Nanobody variants against ribosomal RNA small subunit methyltransferase G

The target was bacterial ribosomal RNA small subunit methyltransferase G: MFHVEHSGGTAMVRPAGAGGPSPDLLREVLAEAGIEVFADVAERLAVHANEMLRWNRSIRLTAIADPVAVATKHVADSLLLLRFAPFPGRLLDFGSGAGYPGIPLALYLPGTRVTLLEASVKKCAFLSRVRGMLELSNVEVVQGRLDQRGNPALKTYDHIVTRATASPAEVIPLLSPYLSDGGRFLFMMGPGAREAVPESFPGAMVRRERFRLPRGMGEREILEVEYPGL

The starting nanobody, numbered sequentially along its chain, was: QVQLQESGGGLVQAGGSLRLSCAASGTIVSKYEIGWYRQAPGKEREFVATIFSSGSTNYADSVKGRFTISRDNAKNTVYLQMNSLKPEDTAVYYCAVLQYGYPIRHYWGQGTQVTVSS

Co-folded model of the target and the binder:
């Protein structure tokens, strides 16, 4: 039976019928990726994923609705960034969309401050909803597009992560003014990423790691470009 | 085996101070991210403070300016200095280390009780 609670004004909406991943599925999938989570973290990851699927009925947050695909291609994909831990200071999730990777990282790493940058008003409303539901005091949602004029709501960030389709060559010049000294970019690249991505970037140290998603759901690559400063 | 042992909890009047200690074995406190968490009765465990291998720190908004996390590498021990204590700080306090190996996971201590009377 599907239950969506709508009465009571302040009543919690529990998306049991949204068809998303259960906490148990998330723990199993993440364990296969070598990542252990507390039961409460798994529950909160499930709340985020199921709320995404609930809102997806009205706004386009994702093309992916299958529970195993959500658990692998959104949640596990996001938490593979932990292979690049630690994340001290501030992290910017550029083009956050439905909050992947930013929200899973904030849930797993409550000691990291996460900013979710998203241009769409409707997607920002979703992100703010999830922030409130999960009481994510380490998360800030910033609505806006980033262009040559900049965005005055942004600070400087020690880690800039993105799953957006823009290439490193486009993102780095655009976001470098917001990178702290010694900061880094982390580019989450899908199975179509070509080996032609440059091995070096002037003034930067480069690290690449390849991963297979759990349940045979594809391959991913994370490209780290770190600027050590002076 | 990673083992974390908290100590230093107790009963204290509001406005008072306590220092918690987390003695570690099977891990190196200067190598990993180590933090303090707390759980009040009937509530979820919440983040309090963390110290990174670099020495940089972060705090929950509710404790900023009152609590200080530090470490002593020679003793393999992490501390939480708690000043200006309030009744809402009453909880079991846990330390945890995040190890980046395979698997990536937190290891937890058994906790120490802090009770702040008004």
């Amino acid at each position: 039976m599907f239950h969506v609670e709508h009465s009571g004004g302040t009543a919690m909406v529990r998306p049991a019928g949204a068809g998303g991943p259960s906490p148990d599925l998330l723990r199993e999938v993440l364990a296969e990726a070598g990542i252990e989570v507390f039961a409460d973290v798994a529950e909160r990851l499930a709340v985020h994923a199921n709320e995404m699927l609930r809102w997806n009925r009205s706004i386009r947050l994702t093309a992916i609705a299958d529970p195993v695909a959500v658990a692998t291609k959104h949640v596990a994909d996001s938490l593979l960034l932990l292979r690049f831990a630690p994340f001290p200071g501030r992290l910017l999730d550029f083009g956050s969309g439905a909050g992947y990777p930013g929200i899973p990282l904030a849930l797993y790493l409550p000691g990291t401050r996460v900013t979710l940058l998203e241009a769409s008003v409707k997607k920002c409303a979703f992100l703010s909803r999830v922030r409130g539901m999960l009481e994510l005091s380490n998360v800030e949602v910033v609505q806006g597009r980033l262009d040559q004029r900049g965005n005055p709501a942004l600070k400087t960030y020690d880690h800039i992560v993105t799953r957006a389709t823009a290439s490193p060559a486009e993102v780095i010049p655009l976001l470098s003014p917001y990178l702290s000294d010694g900061g880094r970019f982390l580019f989450m690249m899908g199975p179509g990423a070509r080996e032609a991505v440059p091995e070096s970037f002037p003034g930067a140290m480069v690290r690449r790691e390849r991963f297979r998603l759990p349940r045979g759901m594809g391959e991913r690559e994370i490209l780290e470009v770190e600027y050590p400063g002076l | 085996q990673v083992q974390l042992q908290e100590s230093g909890g107790g009963l204290v009047q509001a406005g008072g101070s306590l220092r918690l200690s987390c003695a570690a074995s099977g891990t190196i406190v200067s190598k990993y991210e180590i933090g303090w968490y707390r759980q009040a009765p009937g509530k979820e465990r919440e983040f309090v403070a963390t110290i990174f291998s670099s020495g940089s720190t972060n705090y929950a908004d509710s404790v900023k300016g009152r609590f200080t996390i530090s470490r002593d590498n020679a003793k393999n021990t992490v501390y939480l200095q708690m000043n200006s204590l309030k009744p809402e700080d009453t909880a079991v306090y846990y330390c945890a280390v995040l190890q980046y190996g395979y698997p990536i996971r937190h290891y937890w201590g058994q906790g120490t009780q802090v009770t702040v009377s008004s």

All structures and changes in binding came from a computational model that judged predicted interfaces, not from measurements.

The first variant combined F52H and N58H in CDR2 with Y102F and R105K in CDR3, and was predicted to be strongly deleterious. F52 had rested against target F87 and P88, whereas histidine left F87 and hydrogen-bonded to the target's G111 backbone. H58 still bonded to target R113 but lost asparagine's bond to G111. The CDR3 edits preserved their contacts, so the CDR2 pair seemed the likelier cause, though neither was isolated.

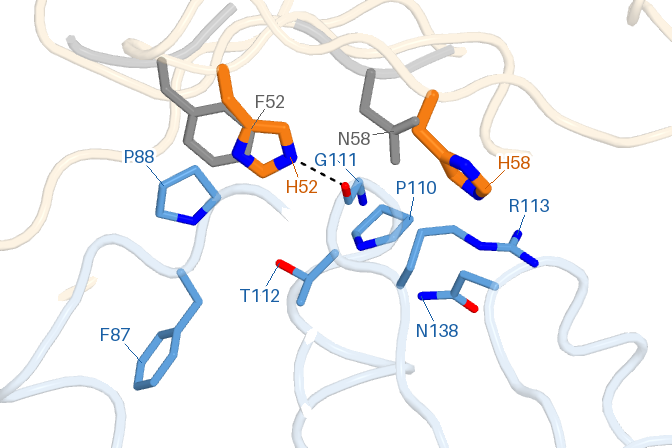
N58H and F52H near target F87, P88, G111 and R113, with old side chains gray, new ones orange and target residues blue. Throughout, dashed lines are the polar contacts of just the one model drawn; the text goes by what most predictions agree on, which may be fewer bonds.

S54D, in CDR2, was predicted to be beneficial. Serine had made no steady contact, and aspartate only grazed target P88. A salt bridge appeared elsewhere, between framework R45 and target D40, but the local contacts did not explain the gain. This variant became the parent.

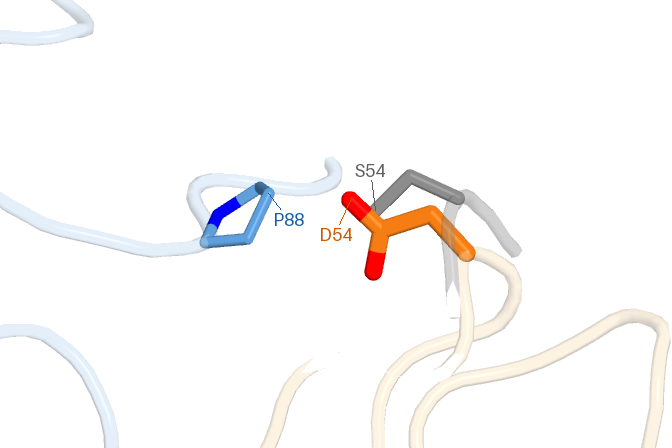
S54D beside target P88.

Together, T50D in CDR2 and L98H, Y100H and I104Y in CDR3 were predicted to be very harmful, and the complex could not be modelled reliably. In the parent, T50 lay against target G111, L98 against Y108, and Y100 against A85 and P86, while I104 nestled among target L82, R83 and Y108. Adding charge, polarity and bulk to these largely nonpolar contacts may have spoiled the fit.

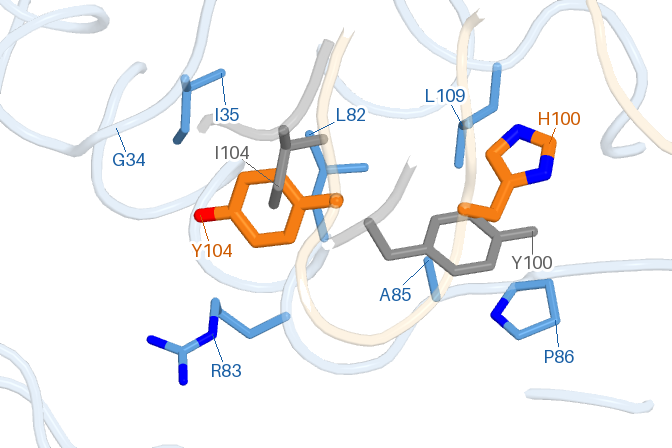
I104Y and Y100H with target G34, L82, R83, A85 and P86.

The next variant carried N58F, L98Y, Y100M and R105N, a set predicted to be highly deleterious. F58 lay against target G111, R113 and N138 without asparagine's hydrogen bonds. M100 traded target A85 and P86 for R83, and uncharged N105 could not keep the salt bridge to target E36. Y98 reached more of the target, including the L82 backbone, but any benefit was apparently outweighed.

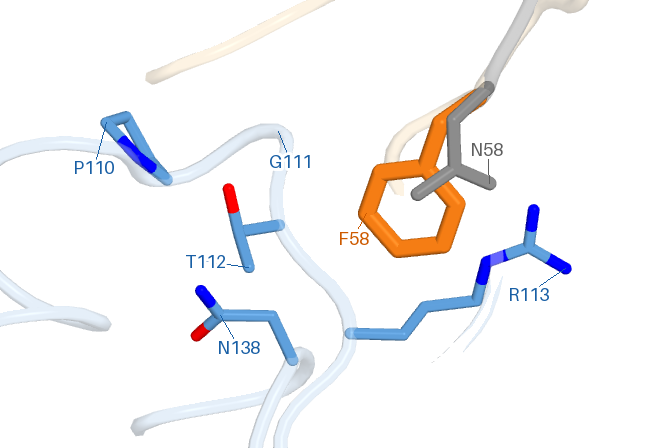
N58F with target G111, R113 and N138.

For K31R, in CDR1, the prediction was neutral. Neither lysine nor arginine touched the target steadily. The bridge from binder R45 to target D40 disappeared at no evident cost, suggesting that it mattered little. The parent was retained.

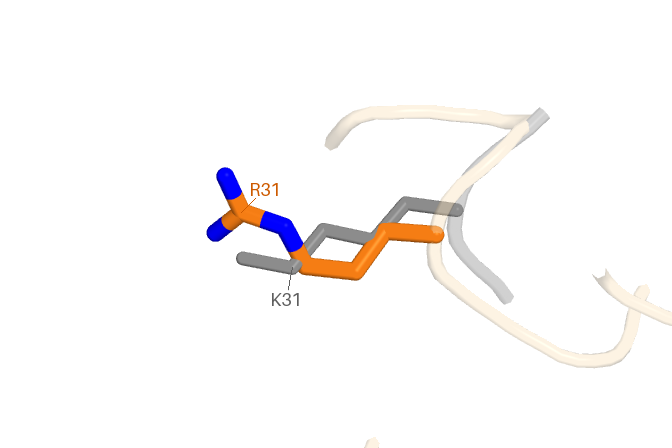
K31R, with no target residue close enough to be drawn.

Combining F52Y, Y100F, Y102V and R105N was predicted to be severely harmful and left the binding pose uncertain. The edits altered the rings that had met target F87 and P88, A85 and P86, and G34, respectively. They also removed the charge facing target E36 again, a plausible contributor that could not be separated from the rest.

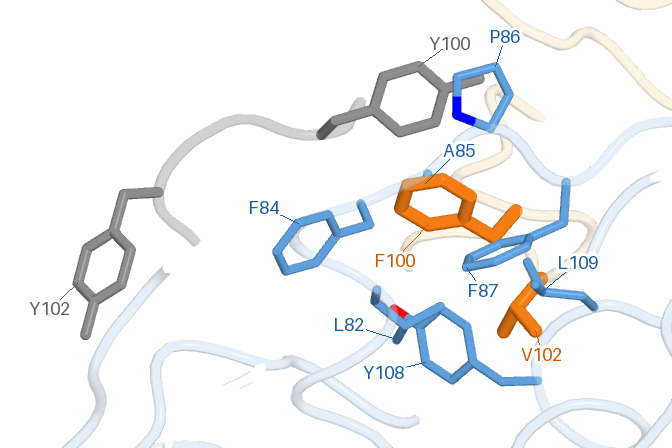
Y100F and Y102V laid onto the parent's pose, near target L82, A85, P86 and L109.

A variant with E33R, T50F, F52P and L98I was predicted to be strongly deleterious, with no dependable placement on the target. Binder E33 had only brushed target L109. Beyond reversing that charge, the edits put a large ring where T50 met target G111, removed the ring beside target F87 and P88, and reshaped the side chain against target Y108. Crowding or a backbone distorted by proline could have been responsible.

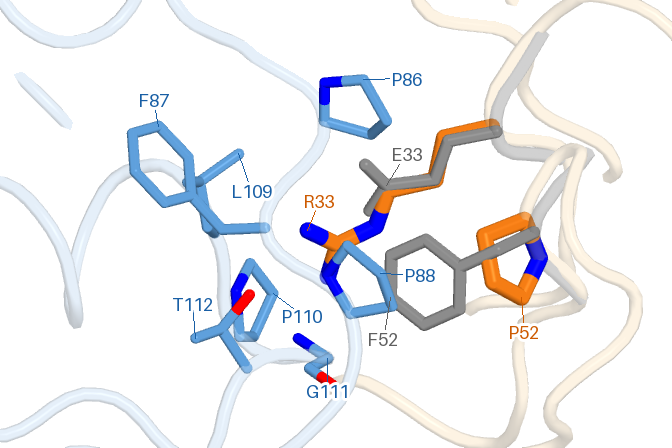
F52P and E33R laid onto the parent's pose, near target F87, P88, L109 and G111.

T50S, P103Q, I104P and H106Y were jointly predicted to be very harmful, and no convincing complex emerged. Binder P103 had touched target G34, H106 had leaned on target Y108, and the I104 backbone had hydrogen-bonded to target G34 and E36. Proline has no amide hydrogen to donate, so moving it from 103 to 104 may have disrupted that pairing.

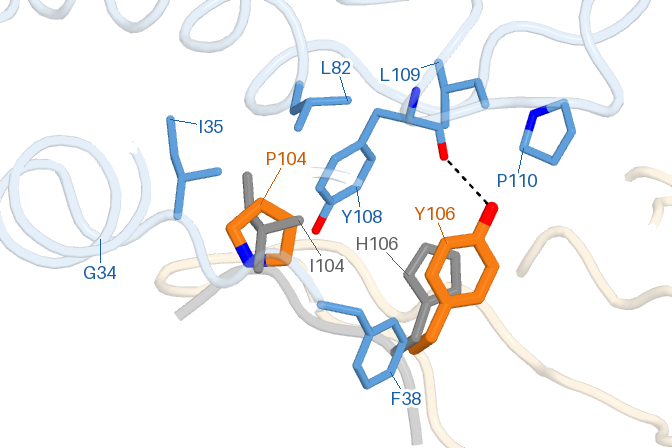
I104P and H106Y with target G34, F38, L82 and Y108.

The pair N58Q and Y102S was predicted to be helpful. Q58 lay against target G111 and R113, although asparagine's hydrogen bonds were not seen in this model. S102 gave up tyrosine's contact with target G34 and barely reached R83. These contacts did not account for the improvement, but they suggested that the ring at 102 was dispensable. Both edits were carried into the new parent.

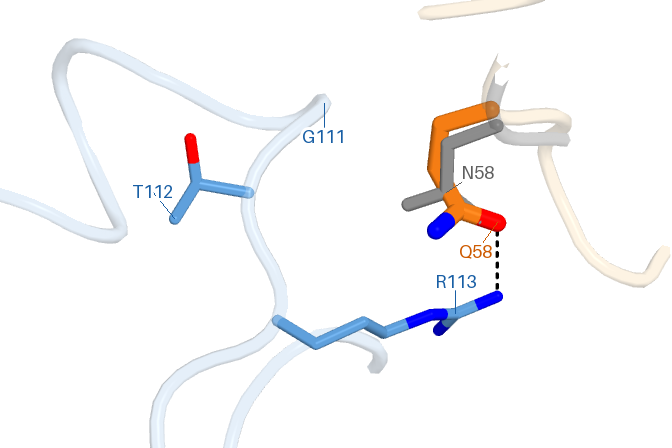
N58Q with target G111, T112 and R113.

R105K with H106I, both in CDR3, was predicted to be highly deleterious and gave no trustworthy pose. R105 had formed a salt bridge with target E36, and H106 had sat against target Y108. Lysine kept the positive charge, while isoleucine replaced a flat ring with a branched side chain, making H106I the more likely, though unproven, culprit.

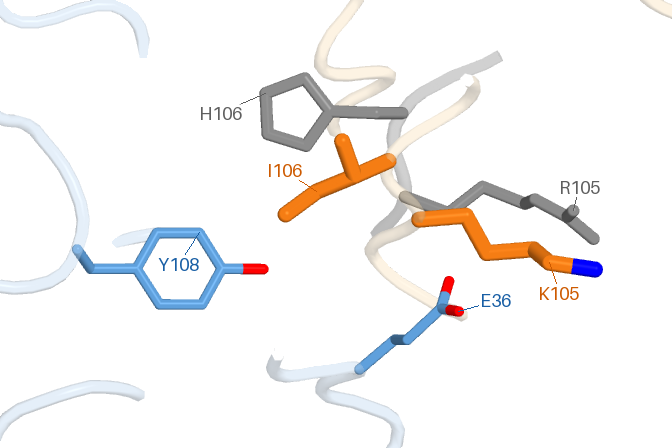
H106I and R105K with target E36 and Y108.

V29S and K31R in CDR1, joined by Y100F and R105K in CDR3, were predicted to be beneficial. Position 29 stayed off the target, but R31 now hydrogen-bonded to the backbone of target R83 and A85 and rested on P86. F100 kept target A85 and P86 and added L109, a nonpolar patch suited to a ring without a hydroxyl. K105 retained the bridge to target E36. Elsewhere, binder F52 gained contact with target P86, I104 with I35, and the H106 backbone with E36. Since K31R alone had been neutral on an earlier parent, its role probably depended on context. No single edit could be credited, and all four passed into the new parent.

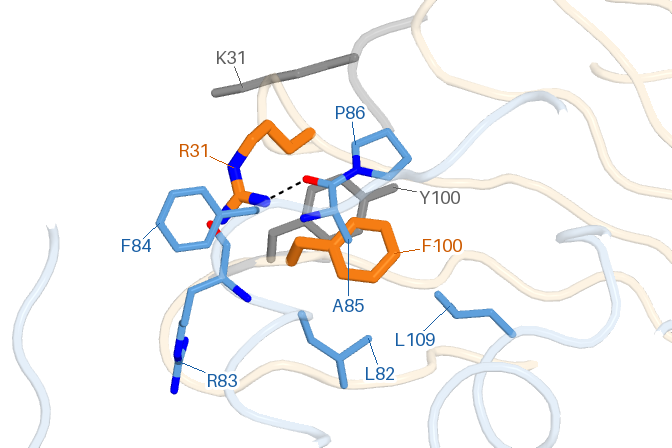
Y100F and K31R with target R83, A85, P86 and L109.

The combination of T50S, S56D, F100W and I104V was predicted to be severely harmful, leaving the interface unresolved. Binder T50 and S56 had only skimmed target G111 and P88. The more substantial contacts were in CDR3, where tryptophan may have been too large for target A85, P86 and L109, and valine too short to fill the space among target I35, L82, R83 and Y108.

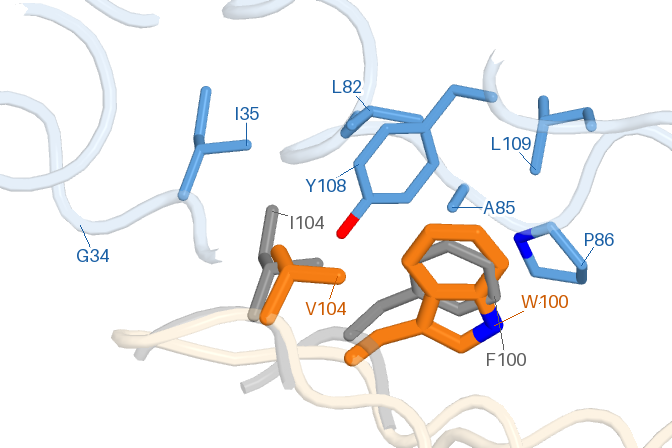
I104V and F100W with target I35, L82, A85, P86, Y108 and L109.

S53T, in CDR2, was predicted to be harmless but no improvement. Serine's faint touch on target P86 vanished, as did binder R31's contact with that proline, so both were probably peripheral. The parent was kept.

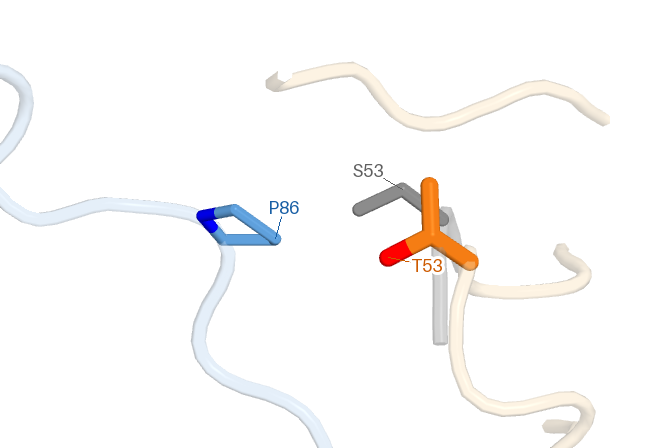
S53T beside target P86.

On its own, I104R was predicted to be strongly deleterious, and the nanobody no longer had a credible pose. Isoleucine had packed among target I35, L82, R83 and Y108 while its backbone paired with G34 and E36. Arginine probably failed because it brought a long, charged side chain into a mostly hydrophobic site beside the target's own positive R83.

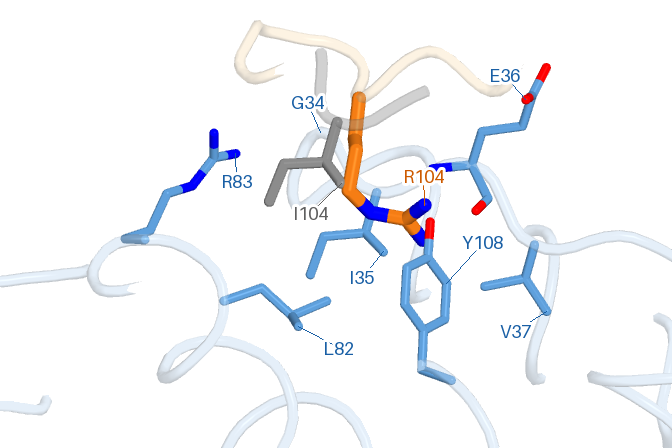
I104R laid onto the parent's pose, among target G34, I35, E36, L82, R83 and Y108.

The best design carried V29S, K31R, S54D, N58Q, Y100F, Y102S and R105K. It had a confidently modelled interface and was predicted to bind far better than the start: QVQLQESGGGLVQAGGSLRLSCAASGTISSRYEIGWYRQAPGKEREFVATIFSDGSTQYADSVKGRFTISRDNAKNTVYLQMNSLKPEDTAVYYCAVLQFGSPIKHYWGQGTQVTVSS

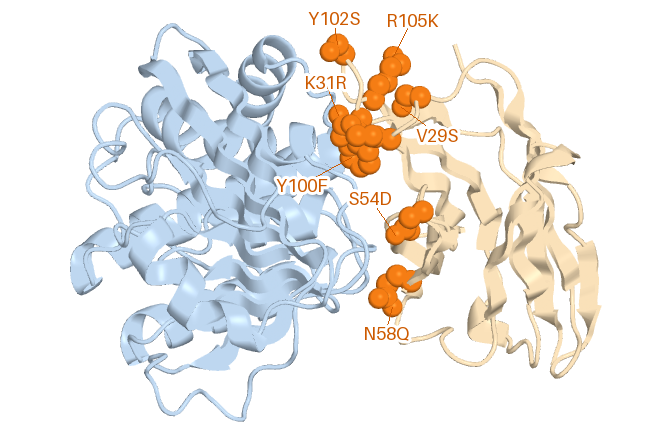
The final complex, with the target pale blue, the binder pale orange and side chains differing from the start as orange spheres.

Overall, the predictions favored a CDR3 anchored by isoleucine at 104, with its backbone free to pair with target G34 and E36. Around it, they favored a positive residue at 105 facing target E36, L98 and H106 against target Y108, and phenylalanine at 100 over target A85, P86 and L109. Position 102 tolerated a small polar residue. Outside CDR3, the preferred design placed F52 on target P86 and P88 and R31 by the target's R83 and A85 backbone. Q58, which hydrogen-bonded to target R113 in the final model, shared that arginine with the Y59 backbone and acidic D61. Framework Y37 and F47 covered target P110, and W108 met target F38.

The clearest thing to avoid was arginine at 104. The predictions also disfavored tyrosine, proline or valine there, rings at 58, loss of the charge at 105, and replacement of T50, F52, L98 or H106, although those edits were only tested in combination.